Student: The target is the bacterial LPS export ABC transporter periplasmic protein LptC: MTAVSKYRYWLPLLPLLALLAGVYWLDKQVQQEIAVAAGNQRHDPDGIMDNFHATKMDLQGVPRFLLSATQMRHYPDHDTTELDFPRVTMLSSERPPLYVNGNRGNVSSRGDEVLFHENVVVRRDAGGDQSAMTLKTEYLRVLPNQDWVNTDRPVTMFNLNTTVHAIGLEMDNKARTMKLLSQVRSEHHVK

The starting minibinder is: SPLNRYIIRQGGRVVVADDRSPVEGYSPAVRALLRFLRATSDRFAEPEARLAAADSDDYELIV

Folding the sequences together gives this model.
């Protein structure tokens, strides 16, 4: 008739062990998060800006560069900036506006290299002596101080009558040239 | 002498700055954005009519 006394001595121990295991497991999860944050503060943002619109005006007070995004995060470890859904508009007195959109943007510490990632679209409306143009790619690298743009990824360019496919593109805006690097294929549409 | 000017809007908040504005009073995000805007060129990514191909198996070559 000792079976009941056996269970009495062991039964309270099981919930205590489960609680200790749970507390231990929870503490491990918290320590792992703390260790990542403390040991790798190199990638915690120190500044966040949501749904902003920025305008740069030239020396004559005329707007020339518009930037908006749904979020901007500055990371002090390498002094870099991430943008969610960046939207760039470049204005000129001589040409129609140029638009650059992507799902993500990255700006280098000096602001001298800008990367656009995922669903990158460069668009210019028709105007003056220039036809409308659209360029699509997955990745675009821009060196604003050098007026240079490039990608090593597939690109598709099209206007009303023509679609051009290539792997890789280089654009030198000072020389006003655009070079398609490889696997160039052109399709003309009759319509 | 004239300076580039910058307007940053976020909701109802507006920041107005120029090339001489001290940055110490701005948040890290605003300082980073101003640094980027100051580095930009106004001739950014201007397409042009001349097209050159490095390699084209599917491209008609005109000599």
């Amino acid at each position: 008739m000792t079976a009941v006394s056996k269970y009495r001595y062991w039964l309270p121990l099981l919930p205590l062990l489960a609680l200790l295991a749970g507390v231990y497991w929870l503490d491990k999860q918290v320590q792992q998060e703390i260790a990542v944050a403390a040991g790798n503060q190199r990638h915690d943002p120190d500044g966040i800006m949501d749904n902003f619109h920025a305008t740069k005006m030239d020396l004559q007070g005329v707007p020339r560069f518009l930037l908006s995004a749904t979020q901007m995060r500055h990371y002090p470890d390498h002094d870099t900036t991430e943008l969610d859904f960046p939207r760039v508009t470049m204005l000129s007195s001589e040409r129609p506006p140029l638009y650059v959109n992507g799902n993500r943007g990255n700006v280098s510490s000096r602001g001298d290299e800008v990367l656009f990632h995922e669903n990158v679209v460069v668009r210019r409306d028709a105007g003056g002596d220039q036809s409308a143009m659209t360029l699509k790619t997955e990745y675009l690298r821009v060196l604003p101080n050098q007026d240079w743009v490039n990608t090593d990824r597939p690109v598709t360019m099209f206007n009303l009558n023509t679609t051009v496919h290539a792997i890789g593109l280089e654009m030198d805006n000072k020389a006003r040239t655009m070079k398609l690097l490889s696997q160039v294929r052109s399709e003309h549409h009759v319509k | 002498s004239p300076l580039n000017r910058y307007i940053i809007r976020q909701g109802g908040r507006v920041v107005v700055a120029d090339d001489r504005s001290p940055v110490e009073g701005y948040s890290p995000a605003v300082r980073a954005l101003l640094r980027f805007l100051r580095a930009t060129s106004d001739r950014f990514a201007e397409p042009e009519a001349r097209l050159a191909a490095a390699d084209s198996d599917d491209y008609e070559l005109i000599v």

Tutor: Every structure and effect described here comes from a computed prediction of the interface, not from measurement.

Student: What happens when the binder's Asp55 goes to Ser?

Tutor: The mutation is predicted to be harmless. The pose shifts, but neither side chain makes steady contact with the target from this loop, which probably explains why the charge is dispensable here. The starting design remains the incumbent.

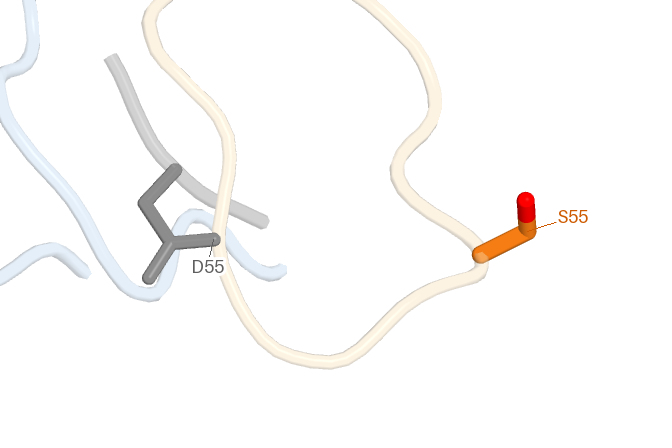
Asp55 to Ser, with the old side chain gray and the new one orange; target residues, blue in these close-ups, are too distant to appear. Dashes in these pictures mark polar contacts in a single prediction; the text follows the consensus of the predictions, so the two can differ.

Student: And Leu37 to Glu, in the binder's helix?

Tutor: That is predicted to be damaging, so Leu stays. Leu37 rests on target Ala54 and Phe65, with a backbone hydrogen bond to target Lys56. In a shifted pose, Glu still reaches Phe65 and forms a salt bridge with Lys56, but loses Ala54 and the backbone bond. The ion pair apparently cannot repay putting a charge against a nonpolar patch.

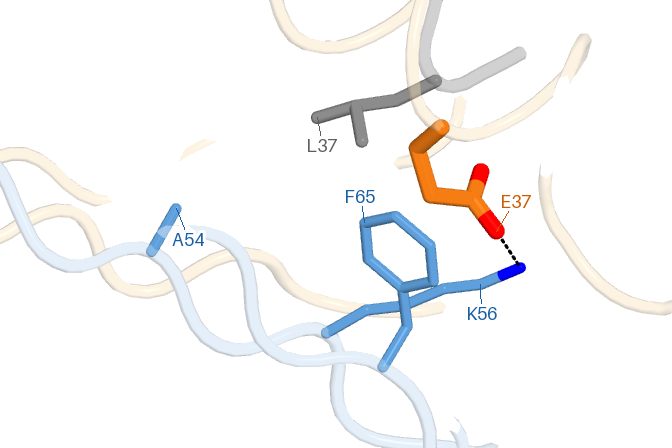
Leu37 to Glu, with target Ala54, Lys56 and Phe65.

Student: What about Gln10 to Arg, in the first strand?

Tutor: It is predicted to be severely harmful and is dropped. Gln10 lies against target Met49 and Asp50, hydrogen bonding to the latter's backbone. Arg might seem a natural partner for that aspartate, but the variant cannot be placed reliably on the target, so no contacts explain the loss.

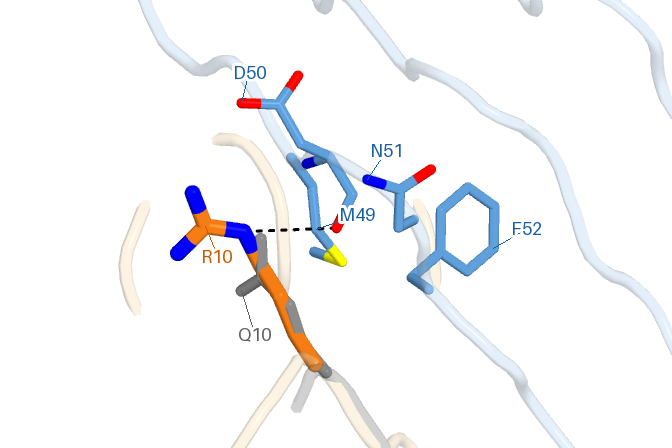
Gln10 to Arg, with target Met49, Asp50, Asn51 and Phe52.

Student: Suppose Gln10 goes to Tyr instead.

Tutor: Tyr is predicted to be advantageous, and this variant becomes the incumbent. It gives up the hydrogen bond to target Asp50, keeps target Met49 and adds target Phe52. An aromatic ring probably suits these hydrophobic neighbours better than an amide or a charge does.

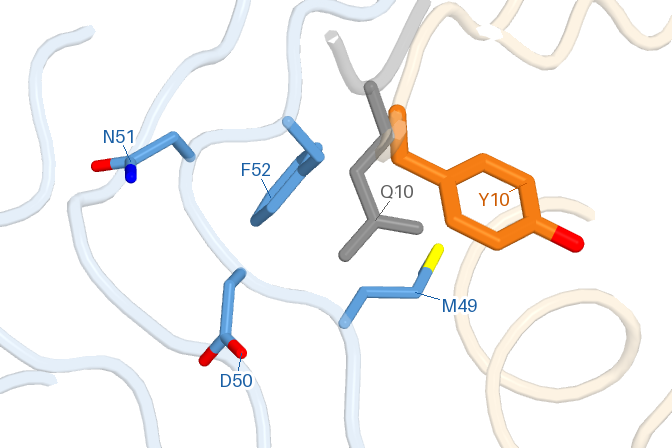
Gln10 to Tyr, with target Met49, Asp50, Asn51 and Phe52.

Student: How do Ala29 to Ser and Ser56 to Ala fare together?

Tutor: The pair is predicted to be tolerated, with no real gain, so the incumbent stands. Ser29 sits against target Gly47 and Met49 just as Ala does, presumably because it is nearly as small. Binder position 56 has no lasting contact with either side chain.

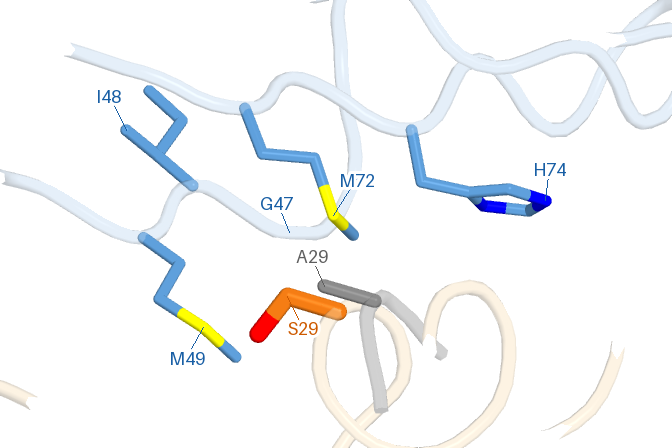
Ala29 to Ser, with target Gly47, Ile48, Met49, Met72 and His74.

Student: What does Glu48 to Thr do?

Tutor: It is predicted to be harmless, though it is not adopted. Glu48 touches target Arg95 and Arg176, forming a salt bridge with Arg95, whereas Thr makes no steady contact. That bridge seems to be worth little, as is common when water competes for the charges.

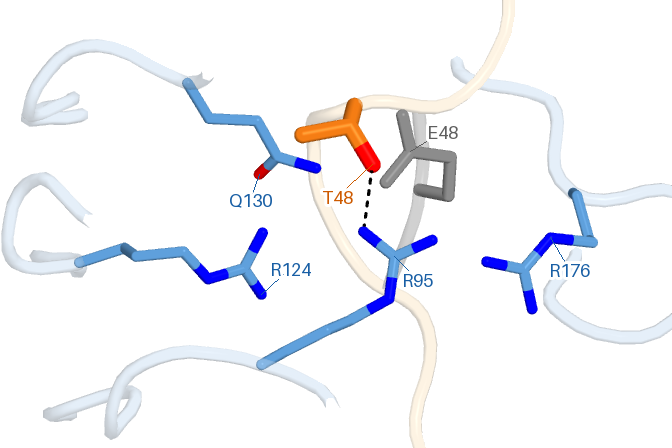
Glu48 to Thr, with target Arg95, Arg124, Gln130 and Arg176.

Student: And Ala29 to Leu?

Tutor: This variant is predicted to be highly damaging, and Ala stays. Leu keeps target Gly47 and Met49 and adds target Ile48 and Met72, but the binder's Leu33 loses its hold on Met49. Since Ser is tolerated, the likely problem is bulk where the helix lies close to the target's sheet. Extra contacts need not mean a better fit.

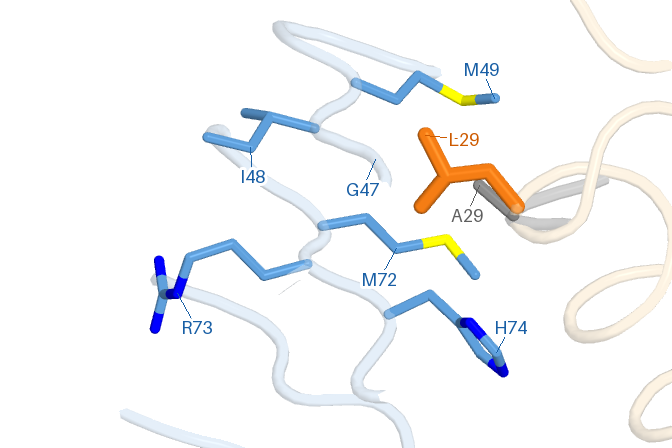
Ala29 to Leu, with target Gly47, Ile48, Met49, Met72 and His74.

Student: What about Ala45 to Val with Pro47 to Leu?

Tutor: Together they are predicted to be helpful, giving a new incumbent. The pose shifts, and where Ala45 only grazes the target, Val settles against target Arg64 and Phe65. Position 47 trades target Leu98 and a backbone hydrogen bond to target Arg95 for packing against target Asp147 and Asn173. Larger nonpolar side chains may fill the space better, and removing a proline may steady the helix, but neither mutation can be credited alone.

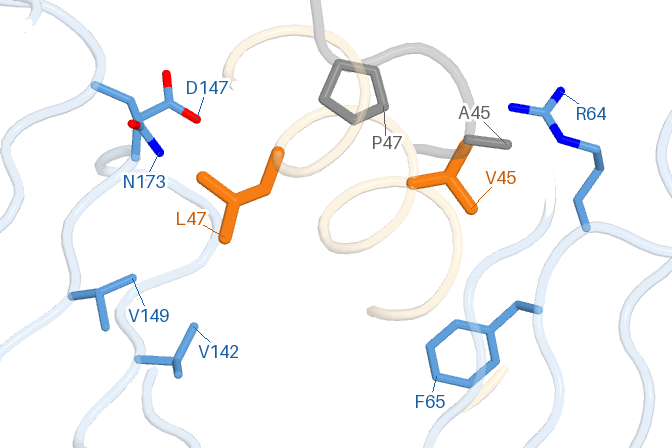
Pro47 to Leu and Ala45 to Val, with the old binder laid onto the new pose and target Arg64, Phe65, Val142, Asp147, Val149 and Asn173.

Student: How does Phe44 to Tyr fare?

Tutor: The prediction is that it is harmful, so Phe is kept. Phe44 nestles among target Phe65, Met90, Val114, Val142 and Pro144. With Tyr the pose moves, and of these only Met90 remains in contact. The hydroxyl probably finds neither room nor a hydrogen-bond partner in that hydrophobic pocket.

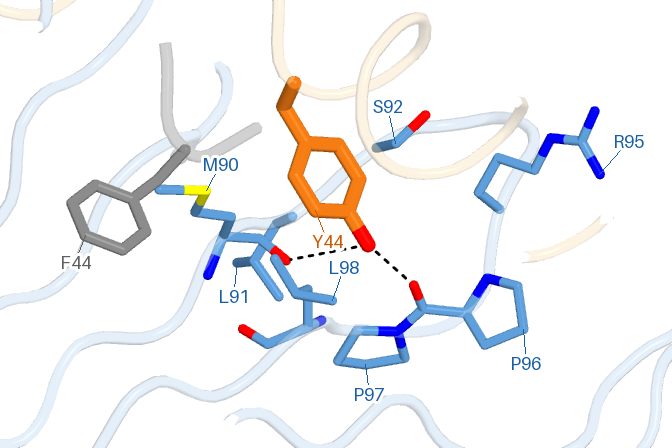
Phe44 to Tyr, with the old binder laid onto the new pose and target Met90, Leu91, Ser92, Arg95 and Leu98.

Student: And Leu51 to Gln with Ile62 to Tyr?

Tutor: That combination is predicted to be damaging and is left behind. In a shifted pose, position 51 exchanges target Met171 for Thr162. Ile62 packs against target Thr177 and Lys179 and pairs its backbone with target Met178 and Leu180, while Tyr merely brushes target Arg176. The lost strand pairing, the newly polar position 51, or both could be responsible.

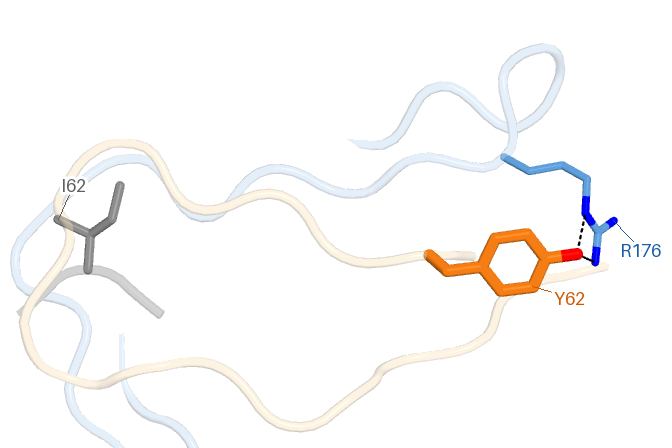
Ile62 to Tyr, with the old binder laid onto the new pose and target Arg176.

Student: What comes of Pro28 to Tyr with Ala29 to Trp?

Tutor: They are predicted to be very harmful, and the incumbent holds. Pro28 rests on target Asp46, and Ala29 on target Gly47, Ile48 and Met49. The variant has no trustworthy pose. Crowding by Trp would agree with the result for Leu29, though Tyr28 may contribute.

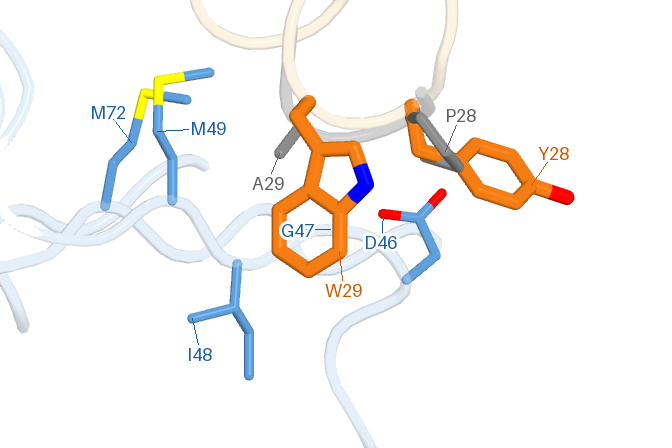
Ala29 to Trp and Pro28 to Tyr, with target Asp46, Gly47, Ile48, Met49 and Met72.

Student: What about Ile8 to Lys with Glu60 to Gln?

Tutor: These are predicted to be severely damaging, and neither is kept. Ile8 lightly touches target Met49, His53 and Ala54, while Glu60 makes backbone hydrogen bonds with target Arg176 and Met178. No dependable pose emerges to explain the drop. Both positions lie in strands that pair with the target, so either mutation might disturb that arrangement.

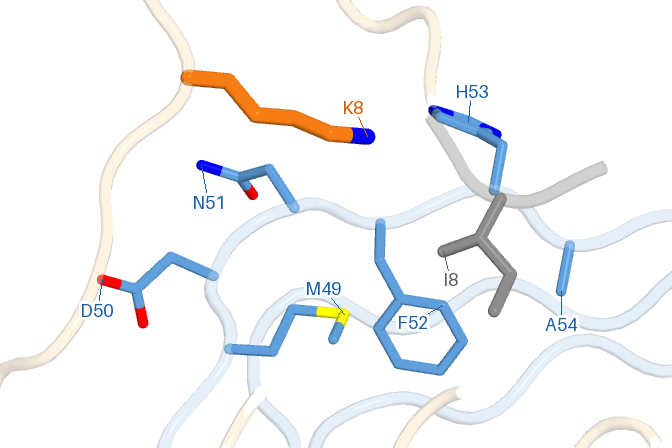
Ile8 to Lys, laid onto the incumbent's pose, with target Met49, Phe52, His53 and Ala54.

Student: How about Leu3 to Tyr, Ser21 to Thr and Ala54 to Trp?

Tutor: The trio is predicted to be advantageous and becomes the incumbent. Binder position 3 still just skims target Asp58 and Leu59, and position 21 still has no steady contact. Position 54, however, goes from no stable contact to packing its Trp against target Met133, Met157, Phe158, Asn159, Val164 and Met178. A broad ring covering this largely hydrophobic patch is the plausible cause, although no variant isolates it.

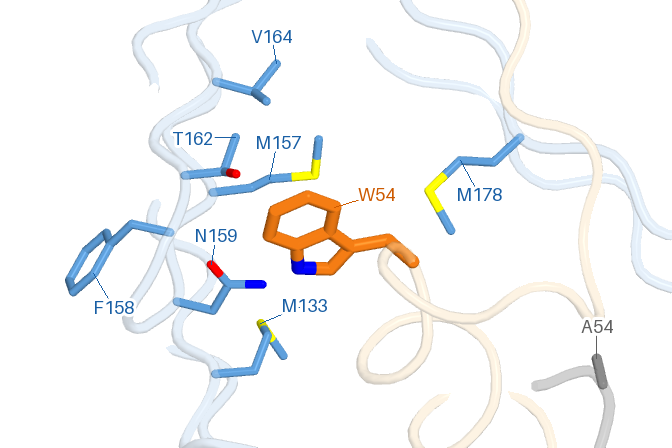
Ala54 to Trp, with the old binder laid onto the new pose and target Met133, Met157, Phe158, Asn159, Val164 and Met178.

Student: And Val30 to Ala with Leu61 to Ala?

Tutor: Trimming both is predicted to be harmful, so the incumbent is unchanged. Position 30 hardly reaches target Met49 either way. Leu61 lies on target Met178 and Leu180, whereas Ala only grazes Met178. Lost hydrophobic packing there is a likely cost, though Val30 could also matter to the binder's fold.

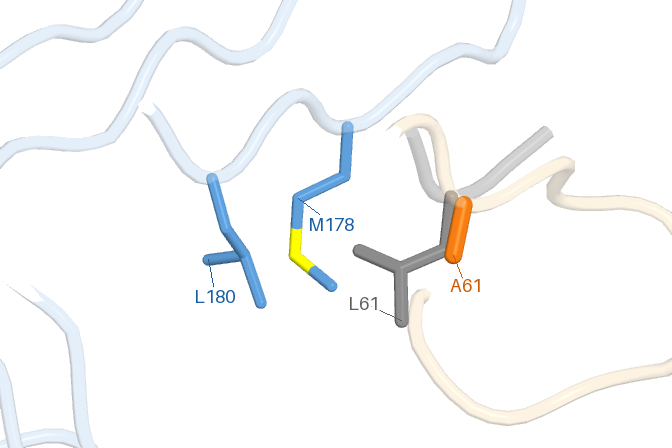
Leu61 to Ala, with target Met178 and Leu180.

Student: What happens with Leu33 to Met and Phe44 to Leu?

Tutor: A strongly damaging effect is predicted, and both are discarded. Met33 retains Leu's contacts with target Met49, Phe52, Ala54 and Met72, and adds target Leu67. Leu44 keeps target Phe65 and touches Pro144, but loses target Met90, Val114, Phe116 and Val142. An underfilled pocket seems the likelier culprit, without clearing Met33.

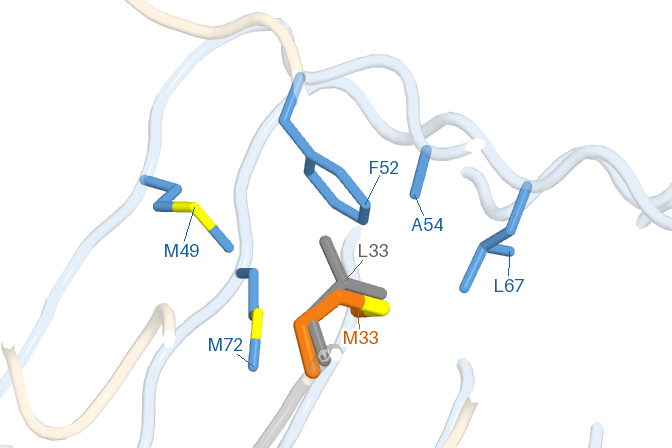
Leu33 to Met, with target Met49, Phe52, Ala54, Leu67 and Met72.

Student: What about Glu48 to Ala with Arg50 to Gly?

Tutor: This pair is predicted to be helpful and is carried forward as the incumbent. Glu48 by now lies against target Met90 and Val100, and Ala packs on target Met90 and Leu98. Arg50 leans on target Met171, which Gly scarcely touches. Nearby, binder Phe44 gains target Val100 and binder Leu51 gains target Val149. Removing long charged side chains may let the helix settle into hydrophobic surroundings, though their separate roles are unknown.

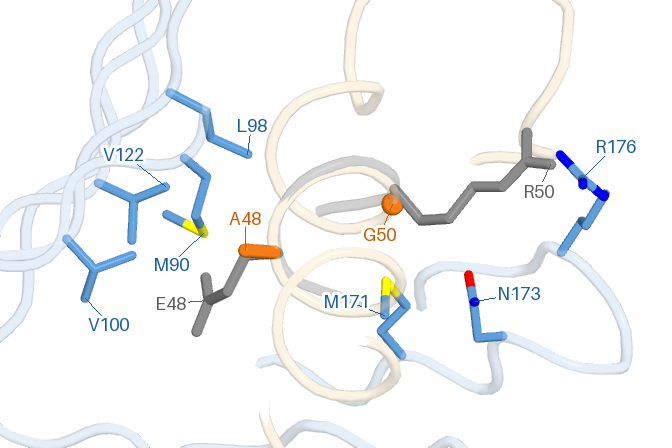
Glu48 to Ala and Arg50 to Gly, with target Met90, Leu98, Val100, Val122, Met171, Asn173 and Arg176.

Student: And Leu51 to Asp with Ser56 to Thr?

Tutor: The variant is predicted to be very harmful, and the incumbent stays. Leu51 sits among target Leu135, Leu140, Val149, Leu169 and Met171. Asp abandons them for salt bridges with target Arg95 and Arg176, while binder position 56 loses only a faint touch with target Gln130. Vacating the hydrophobic pocket probably dominates, consistent with the setback for the variant containing Gln51.

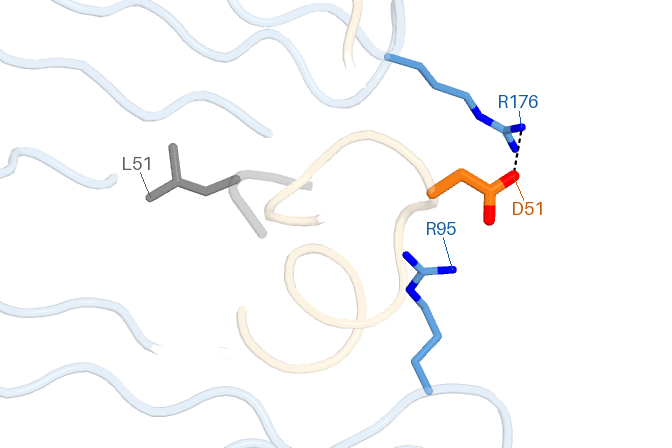
Leu51 to Asp, with the old binder laid onto the new pose and target Arg95 and Arg176.

Student: Which design is best overall?

Tutor: The incumbent carrying Tyr3, Tyr10, Thr21, Val45, Leu47, Ala48, Gly50 and Trp54. It is predicted to be far better than the start, with a confidently modelled interface.

Its sequence is: SPYNRYIIRYGGRVVVADDRTPVEGYSPAVRALLRFLRATSDRFVELAAGLAAWDSDDYELIV

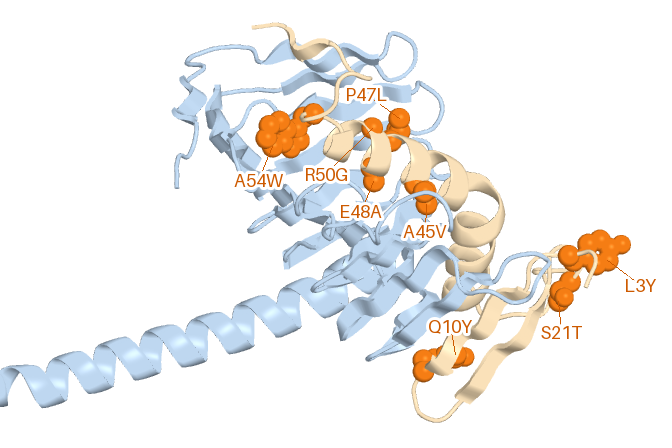
The final complex, with the target pale blue, the binder pale orange and side chains that differ from the start as orange spheres.

Student: So what does this target want from a binder?

Tutor: The predictions favor a helix with a hydrophobic face, flanked by strands that pair with the target's. Binder residues 5, 7 and 9 make backbone hydrogen bonds with target Met57, Thr55 and His53, and binder residues 60 and 62 do so with target Arg176, Met178 and Leu180.

Along the helix, they favor a small residue at 29, Leu at 37 against target Phe65, Phe at 44 in the pocket around target Met90 and Val114, and Leu at 51 beside target Leu140 and Met171. From grouped mutations, they also point to nonpolar residues at 45 and 47 and small ones at 48 and 50. Outside the helix, they favor Tyr10 against target Met49 and Phe52 and, less certainly, Trp54 on the methionine-rich patch and Leu61 against target Met178 and Leu180.

They disfavor bulk at binder position 29, Arg at 10, a hydroxyl and probably a smaller side chain at 44, and giving up hydrophobic packing at 37 or 51 for a salt bridge.